# Fitting an antibody to a hemerythrin-like protein

How does a binder grip a surface that water already solvates well? This site, on the hemerythrin-like metal-binding protein of Thermoanaerobacteraceae, is mostly helical and mixes many charged side chains with a few nonpolar ones. Covering a charge costs hydration, which an antibody Fv must repay through polar pairing or packing.

The structures and binding effects here are computed predictions, not experimental findings.

Target: MIKWRQSLSVGIDVIDEEHKELFKRVNDVFDACMKQQGQEKIYEILGFLKEYTVKHFGDEEKLLEKYKYPELPQHKKLHEKFVNDIKEIEDDVKENGVSVSIITTLNRKLVDWLINHISKVDKKYGEYIKAHPID

Starting design: VH: EVQLVQSGAEVKKPGSSVKVSCKASGGSFIQNSISWVRQAPGQGLEWMGGIILFYDTINYAQKFQGRVTITADESTSTAYMELSSLRSEDTAVYYCARLNQKKPRPVSWGQGTLVTVSS VL: NFMLTQPHSVSESPGKTVTISCTRSSGWIDVSFVYWYQQRPGSAPTTVIYRDTNRPSGVPDRFSGSIDSSSNSASLTISGLKTEDEADYYCQSNDVFRRAGVFGGGTKLTVL

This is the structural model for those sequences.
Amino acid sequence: MIKWRQSLSVGIDVIDEEHKELFKRVNDVFDACMKQQGQEKIYEILGFLKEYTVKHFGDEEKLLEKYKYPELPQHKKLHEKFVNDIKEIEDDVKENGVSVSIITTLNRKLVDWLINHISKVDKKYGEYIKAHPID
Amino acid sequence: EVQLVQSGAEVKKPGSSVKVSCKASGGSFIQNSISWVRQAPGQGLEWMGGIILFYDTINYAQKFQGRVTITADESTSTAYMELSSLRSEDTAVYYCARLNQKKPRPVSWGQGTLVTVSS
Amino acid sequence: NFMLTQPHSVSESPGKTVTISCTRSSGWIDVSFVYWYQQRPGSAPTTVIYRDTNRPSGVPDRFSGSIDSSSNSASLTISGLKTEDEADYYCQSNDVFRRAGVFGGGTKLTVL
Repeated sequence: MIKWRQSLSVGIDVIDEEHKELFKRVNDVFDACMKQQGQEKIYEILGFLKEYTVKHFGDEEKLLEKYKYPELPQHKKLHEKFVNDIKEIEDDVKENGVSVSIITTLNRKLVDWLINHISKVDKKYGEYIKAHPID
Repeated sequence: EVQLVQSGAEVKKPGSSVKVSCKASGGSFIQNSISWVRQAPGQGLEWMGGIILFYDTINYAQKFQGRVTITADESTSTAYMELSSLRSEDTAVYYCARLNQKKPRPVSWGQGTLVTVSS
Repeated sequence: NFMLTQPHSVSESPGKTVTISCTRSSGWIDVSFVYWYQQRPGSAPTTVIYRDTNRPSGVPDRFSGSIDSSSNSASLTISGLKTEDEADYYCQSNDVFRRAGVFGGGTKLTVL
């Protein structure tokens, strides 16, 4: 389970809201797994998470392109890896059902990644944007 | 603080279109989200659509999908809302509202534009 | 989409405290920032609370906003009521997934 806190703010309200929504979508997967819902439902919820993740990363990348953020190519690679990790979990659930290690996988692949990415990588672009107004 | 000045009142016939402008002054236009909100006589506030400028993203309320078009011109710091196929129930005051995405920022409102649709 | 439900009207005497609720029908109230607007007859709305709890400059500190995640609601509290507080009040939140604004139905505050 993951919870947004003010310490995770990147200084941009719409991005902070999108991070909160992303966290709620990750928690939906945890809730479905902990309630032992069927694999078809968990697969569906993973699909919603993946769709929103792509939408959110697209918004960030448009923002970073507008500000000509120097590390944008590296940022995109981190985003591509995370989306691929969601796809791998989604495909494994569809083909093999829900594994006994699903909670450990979600914590390692999704929760830990998101906390580190937002607190270390996204905050970095927040500081860059503060220092480099487009005006 | 950003100031929002809207175009003047309009009287329109059913079936026609109206285009309302909202000029922002003071501050950086690109950092804004602009919403269009209407209020029919004696009614509450109704969100019609909005634009998030640094995403280049436009979204419409489902009720207005296909009839409303929102655009922005960054060179003039002006947002536009066009509503087509007007009906008498479209008679309302139309507001633009601005949220600057940097914090902390209150929402700013335009003065409103009365659009009257009558035969 | 979700709805934001407000009481249609509330009333209270000068000097007293009133609380106007704003309940989200589905999803989570705390996933998006909540805004509160005051509207007097014939005027454009003005902001009294933004980002859940913040007051713009010039808004008295007797106006406060809060979020209750357990009831999935936001509240506007006005203490020390004055006759000048008589107005319509609207909450707004965003459907972050659909990128759409959502307004509550509005509450008419009467100061008796």

Numbering is sequential along each chain, not by an antibody scheme. Binder residues are marked VH or VL; unmarked residues are the target's. Each mutant is made from the running best, initially the starting design.

## Mutant 1

Q: VH Ser28 grazes target Asp135, and VL Arg99 forms a salt bridge with Asp59. Would VH p.Ser28Asp/VL p.Arg99Asn be predicted to bind any differently from the running best?

A: Yes, far more weakly, and the pair is dropped. No reliable pose emerges. Losing the salt bridge or placing an acid near Asp135 could each be responsible.

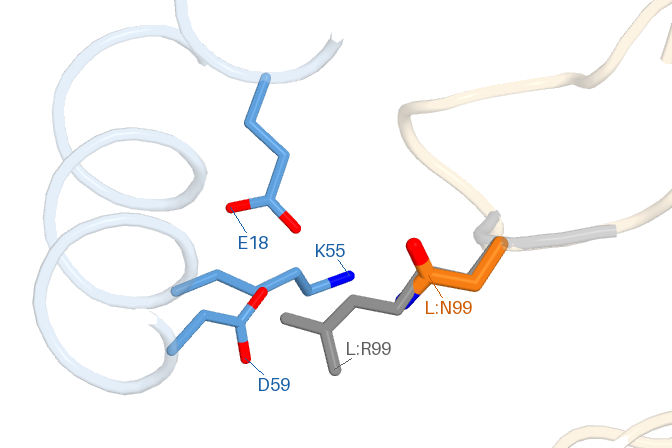
VL p.Arg99Asn is laid onto the earlier pose, with the old side chain gray, the new one orange, and target Glu18, Lys55 and Asp59 blue. In every panel, a dashed line is a polar contact in that particular model; the text follows the consensus of the predictions, so the two can differ.

## Mutant 2

Q: VH Phe54 rests against target Val14 and Leu63. True or false: VH p.Phe54Tyr strengthens predicted binding.

A: False; predicted binding gets far weaker, so phenylalanine stays. The complex cannot be modelled confidently, but the added hydroxyl may be costly to bury among nonpolar neighbors.

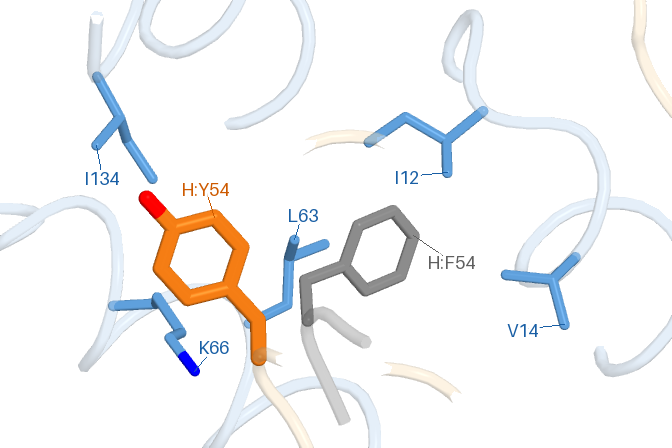
VH p.Phe54Tyr is laid onto the earlier pose beside target Ile12, Val14 and Leu63.

## Mutant 3

Q: VL Phe33 contacts target Asp13 and Glu17, its backbone hydrogen-bonding to the latter. VL Arg51 lies against Asp13 in a salt bridge. Would VL p.Phe33His/p.Arg51Leu be preferred over the running best?

A: No, the running best is predicted to bind far better and stands. The mutant has no dependable pose. Leaving Asp13 without its positive partner is a plausible cause, though neither mutation is tested alone.

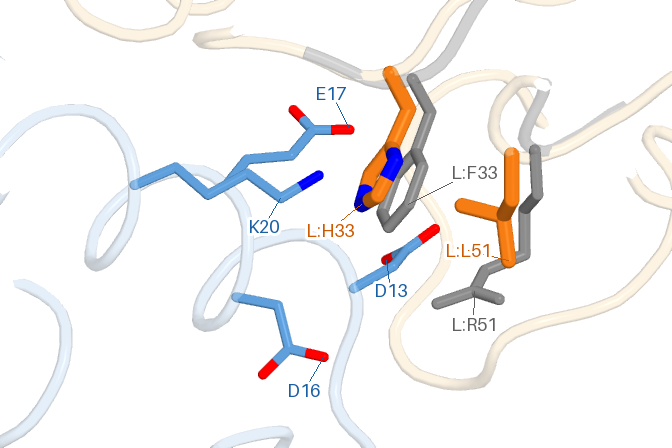
VL p.Phe33His/p.Arg51Leu is shown with target Asp13, Asp16, Glu17 and Lys20.

## Mutant 4

Q: VL Trp28 lies on target Lys24 and Asp28, and VL Phe33 on Asp13 and Glu17. Is VL p.Trp28Ser/p.Phe33Asn likely to harm binding?

A: No, a large benefit is predicted, and this becomes the running best. VL Ser28 makes no steady contact, while VL Asn33 keeps the backbone hydrogen bond to Glu17. Among wider shifts, VH Tyr55 reaches Leu63, VL Arg99 bonds to the Lys55 backbone, and VL Asp30 loses its salt bridge to Lys24. Small polar residues may suit this charged stretch better than aromatic rings, but the credit belongs to the pair.

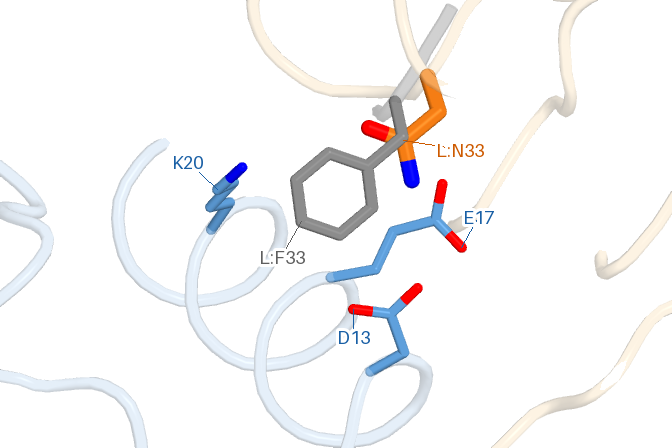
VL p.Phe33Asn is shown with target Asp13, Glu17 and Lys20.

## Mutant 5

Q: VH Lys102, in CDR-H3, meets target Asp13 only through a hydrogen bond between backbones. Does VH p.Lys102Phe confer improved recognition?

A: Yes, predicted recognition improves, and the mutation is carried forward. The backbone bond survives, and the ring settles against Ile12, Leu63, Tyr67 and Ile129. It probably helps by covering a hydrophobic patch that lysine leaves unused.

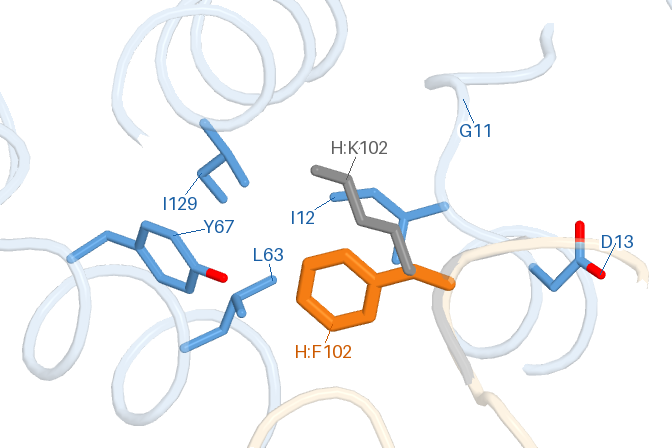
VH p.Lys102Phe is shown with target Ile12, Asp13, Leu63, Tyr67 and Ile129.

## Mutant 6

Q: VH Phe102 now covers that patch. Which direction does binding move with VH p.Phe102Arg?

A: Nowhere; the prediction stays about flat, and phenylalanine remains. Arginine keeps the backbone bond, touches Ile12 and hydrogen-bonds to Tyr67, while VH Asp56 gains a salt bridge to Lys62. Polar contacts may offset the lost packing, so engaging this patch seems not to require a ring.

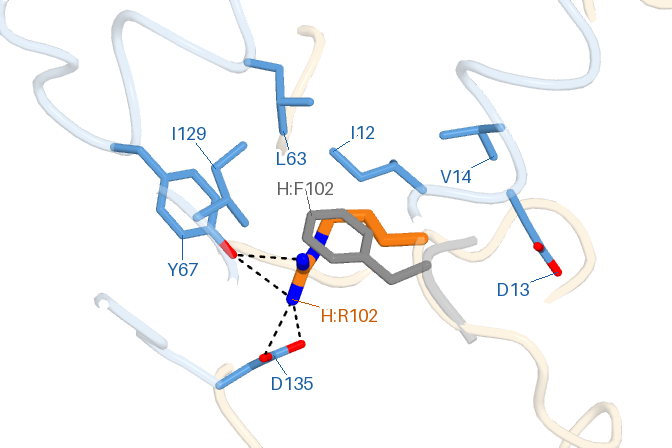
VH p.Phe102Arg is shown with target Ile12, Asp13, Leu63, Tyr67 and Ile129.

## Mutant 7

Q: In the running best, VH Ser28 hydrogen-bonds to target Asp135. Would VH p.Ser28Phe leave the Fv binding any differently?

A: No, essentially no differently in the model, so serine stays. The ring leans on Asp135 in place of the hydrogen bond, and VH Glu74 loses its salt bridge to Lys66. The gains and losses apparently balance.

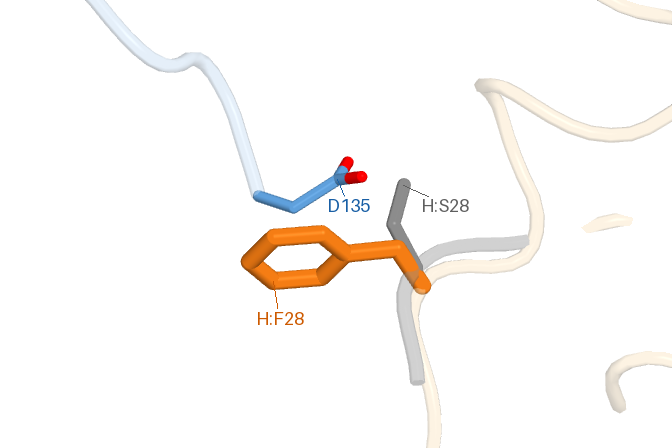
VH p.Ser28Phe is shown with target Asp135.

## Mutant 8

Q: VH Phe102 occupies the hydrophobic patch. VL Phe97 contacts target Arg25, Glu51 and Tyr52, with its backbone bonded to Lys55. True or false: VH p.Phe102Lys/VL p.Phe97Asn strengthens predicted binding.

A: False; predicted binding gets far weaker, and the pair is discarded. No trustworthy pose results. Restoring lysine presumably undoes the gain of mutant 5. The larger loss here suggests that VL Phe97 also contributes, although its mutation is not isolated.

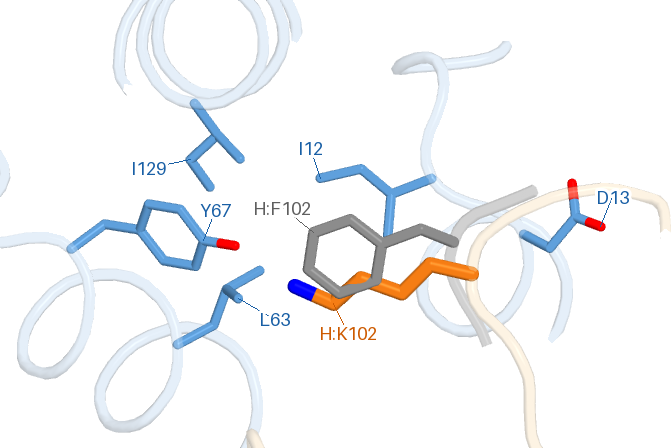
VH p.Phe102Lys is laid onto the earlier pose beside target Ile12, Leu63, Tyr67 and Ile129.

## Mutant 9

Q: VH Asp56 only brushes target Lys66 in the running best. Would VH p.Asp56Asn be preferred for engaging the target?

A: No; neither is predicted to bind better, and aspartate stays. Asparagine finds no lasting partner. The charge seems dispensable, perhaps because water competes for so loose a contact.

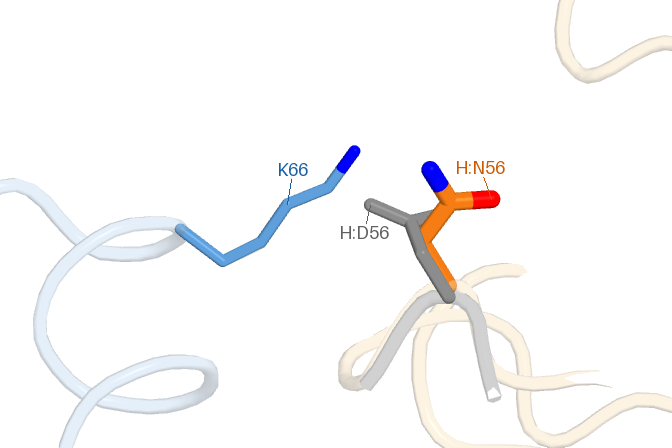
VH p.Asp56Asn is shown with target Lys66.

## Mutant 10

Q: VH Ile30 touches target Lys66, Ile134 and Asp135, and its backbone bonds to Asp135. Is VH p.Ile30Leu likely to be harmful?

A: No, it is predicted to be neutral, leaving the running best unchanged. Leucine gives up Lys66 but retains the other contacts, suggesting that either isomer fits the target's tail.

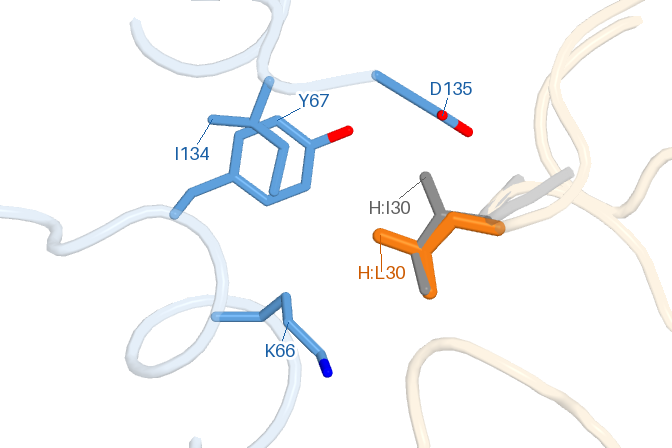
VH p.Ile30Leu is shown with target Lys66, Tyr67, Ile134 and Asp135.

## Mutant 11

Q: VH Leu99 sits in CDR-H3 without a persistent target contact. Does VH p.Leu99Ser confer improved recognition?

A: No; predicted recognition is essentially unaffected, and leucine stays. Serine does not engage the target either, which probably explains the indifference.

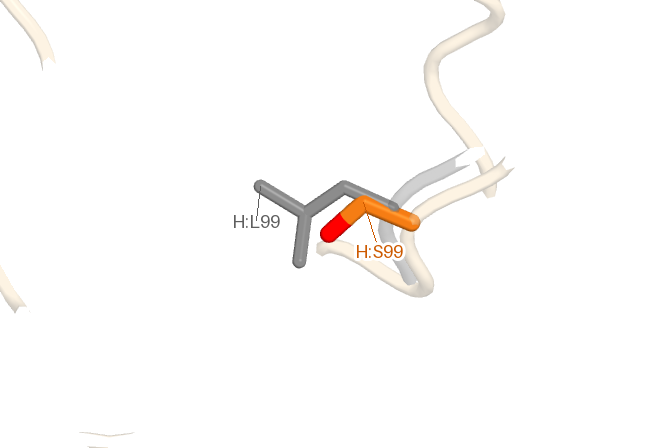
VH p.Leu99Ser is shown with no target residue near enough to draw.

## Mutant 12

Q: VH Tyr55 packs against target Val14, Glu18, Asp59 and Leu63, and hydrogen-bonds to Glu18. Which direction does binding move with VH p.Tyr55Leu?

A: Upward in the prediction, making this the running best. Leucine keeps only Asp59 and Leu63. VH Phe54 gains Ile12 and VL Ser32 packs against Glu17, while VH Phe102 loses Leu63 and its backbone bond to Asp13. A smaller side chain may let its neighbors settle better, but the contacts alone do not explain the gain.

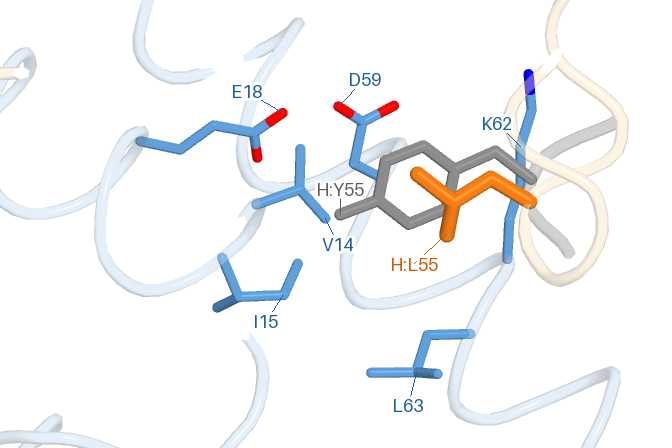
VH p.Tyr55Leu is shown with target Val14, Glu18, Asp59 and Leu63.

## Mutant 13

Q: VH Ser28 still hydrogen-bonds to target Asp135. Would VH p.Ser28Arg bind any differently from the running best?

A: No, essentially no differently by prediction, so it is not kept. Arginine touches Pro133 and forms a salt bridge with Asp135, but VH Phe29 and VH Ile30 lose their backbone bonds to that residue. One way of holding Asp135 seems to replace another.

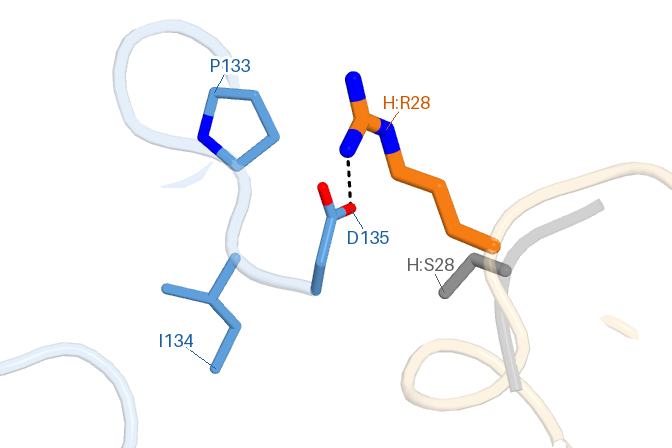
VH p.Ser28Arg is shown with target Pro133, Ile134 and Asp135.

## Mutant 14

Q: VL Asn33 now hydrogen-bonds to target Glu17 through both backbone and side chain. True or false: VL p.Asn33Lys strengthens predicted binding.

A: False; predicted binding is essentially unchanged, and asparagine remains. Lysine loses those bonds and sits near the like charge of Lys20. New hydrogen bonds, from VL Ser32 to Glu17 and from the VL Asp30 backbone to Lys20, may compensate.

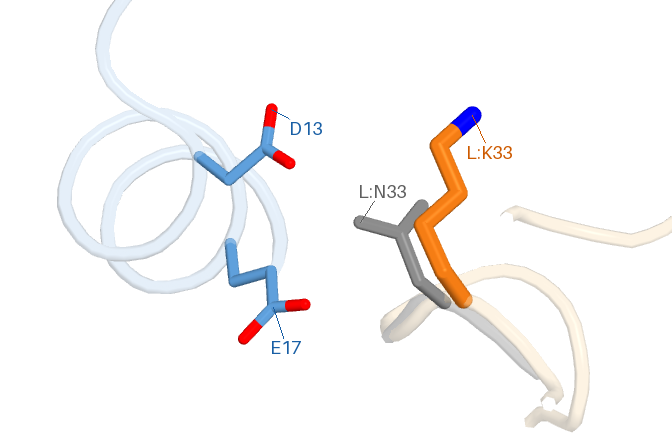
VL p.Asn33Lys is shown with target Asp13 and Glu17.

## Mutant 15

Q: Target Asp135 remains the hydrogen-bond partner of VH Ser28. Would VH p.Ser28Asn be preferred over the running best?

A: No; neither binds better in the model, so serine is retained. Asparagine bonds to and rests against Asp135, while VH Phe29 and VH Ile30 lose hold of it. This looks like another even exchange.

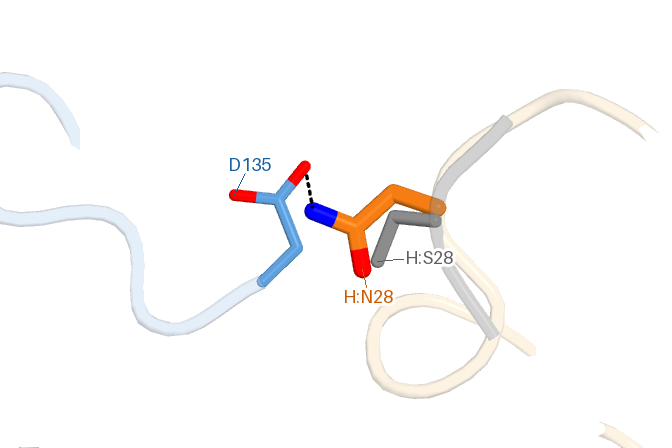
VH p.Ser28Asn is shown with target Asp135.

## Mutant 16

Q: VH Leu55 contacts target Asp59 and Leu63, and VL Val31 nestles among Lys20, Glu21 and Lys24. Is VH p.Leu55Trp/VL p.Val31Gln likely to harm binding?

A: Yes, it is predicted to be harmful, and the running best stands. Tryptophan adds contacts with Val14, Lys62 and the Asp59 backbone. Glutamine hydrogen-bonds to Glu21 but packs only against Lys24, and VH Ile30 loses Lys66 and Ile134. Bulk at VH position 55 may displace neighbors, consistent with leucine outperforming tyrosine, but losing the valine could matter as much.

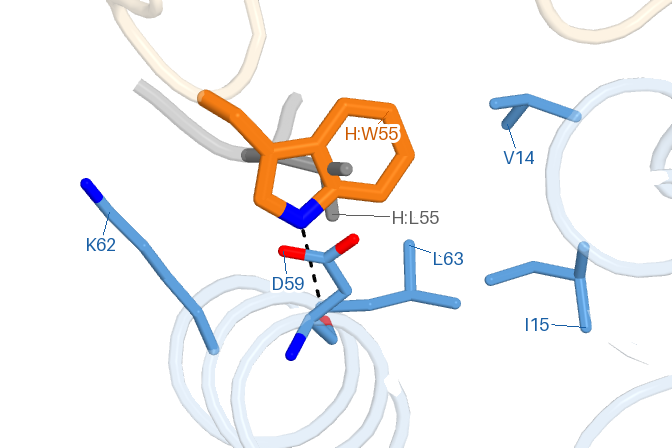
VH p.Leu55Trp is shown with target Val14, Asp59, Lys62 and Leu63.

## What the predictions favor

The overall best is mutant 12, which carries VH p.Tyr55Leu/p.Lys102Phe and VL p.Trp28Ser/p.Phe33Asn. It is predicted to bind far better than the start.

Final design: VH: EVQLVQSGAEVKKPGSSVKVSCKASGGSFIQNSISWVRQAPGQGLEWMGGIILFLDTINYAQKFQGRVTITADESTSTAYMELSSLRSEDTAVYYCARLNQFKPRPVSWGQGTLVTVSS VL: NFMLTQPHSVSESPGKTVTISCTRSSGSIDVSNVYWYQQRPGSAPTTVIYRDTNRPSGVPDRFSGSIDSSSNSASLTISGLKTEDEADYYCQSNDVFRRAGVFGGGTKLTVL

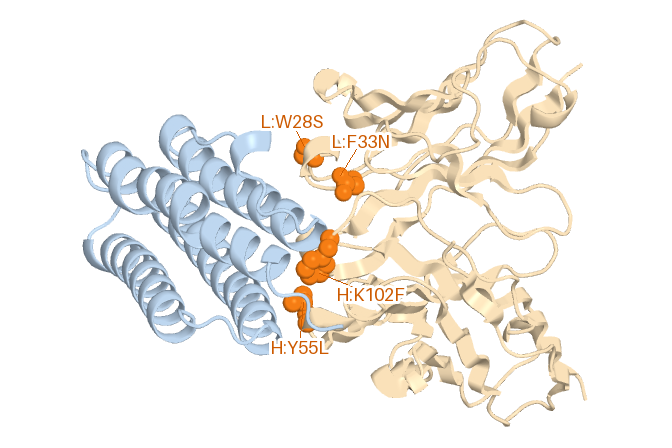
The final complex shows the target in pale blue and the binder in pale orange, with side chains that differ from the start as orange spheres.

The predictions favor a nonpolar center supplied by VH. VH Phe54 covers target Ile12, Val14 and Leu63, and a compact VH Leu55 meets Asp59 and Leu63. VH position 102 benefits from reaching Ile12 and Tyr67, which phenylalanine and arginine do and lysine does not. Beside it, VH Gln101 holds the backbone of Asp13 and Val14.

On the charged surface, the favored designs pair VL Arg51 with Asp13 and VL Arg99 with Asp59. They also keep VL Phe97 on Tyr52 and VL Val31 against Lys20, Glu21 and Lys24. Small polar residues at VL positions 28 and 33 together outperform aromatics, with lysine also tolerated at the latter. Apart from that tolerance, these VL preferences rest on paired mutations.

The substitutions tested singly at VH positions 28, 30, 56 and 99 change little, even when they add a salt bridge. The predictions argue against a hydroxyl on VH Phe54 and, less directly, against large rings at VH position 55 or removing the VL arginines that face the target's acids.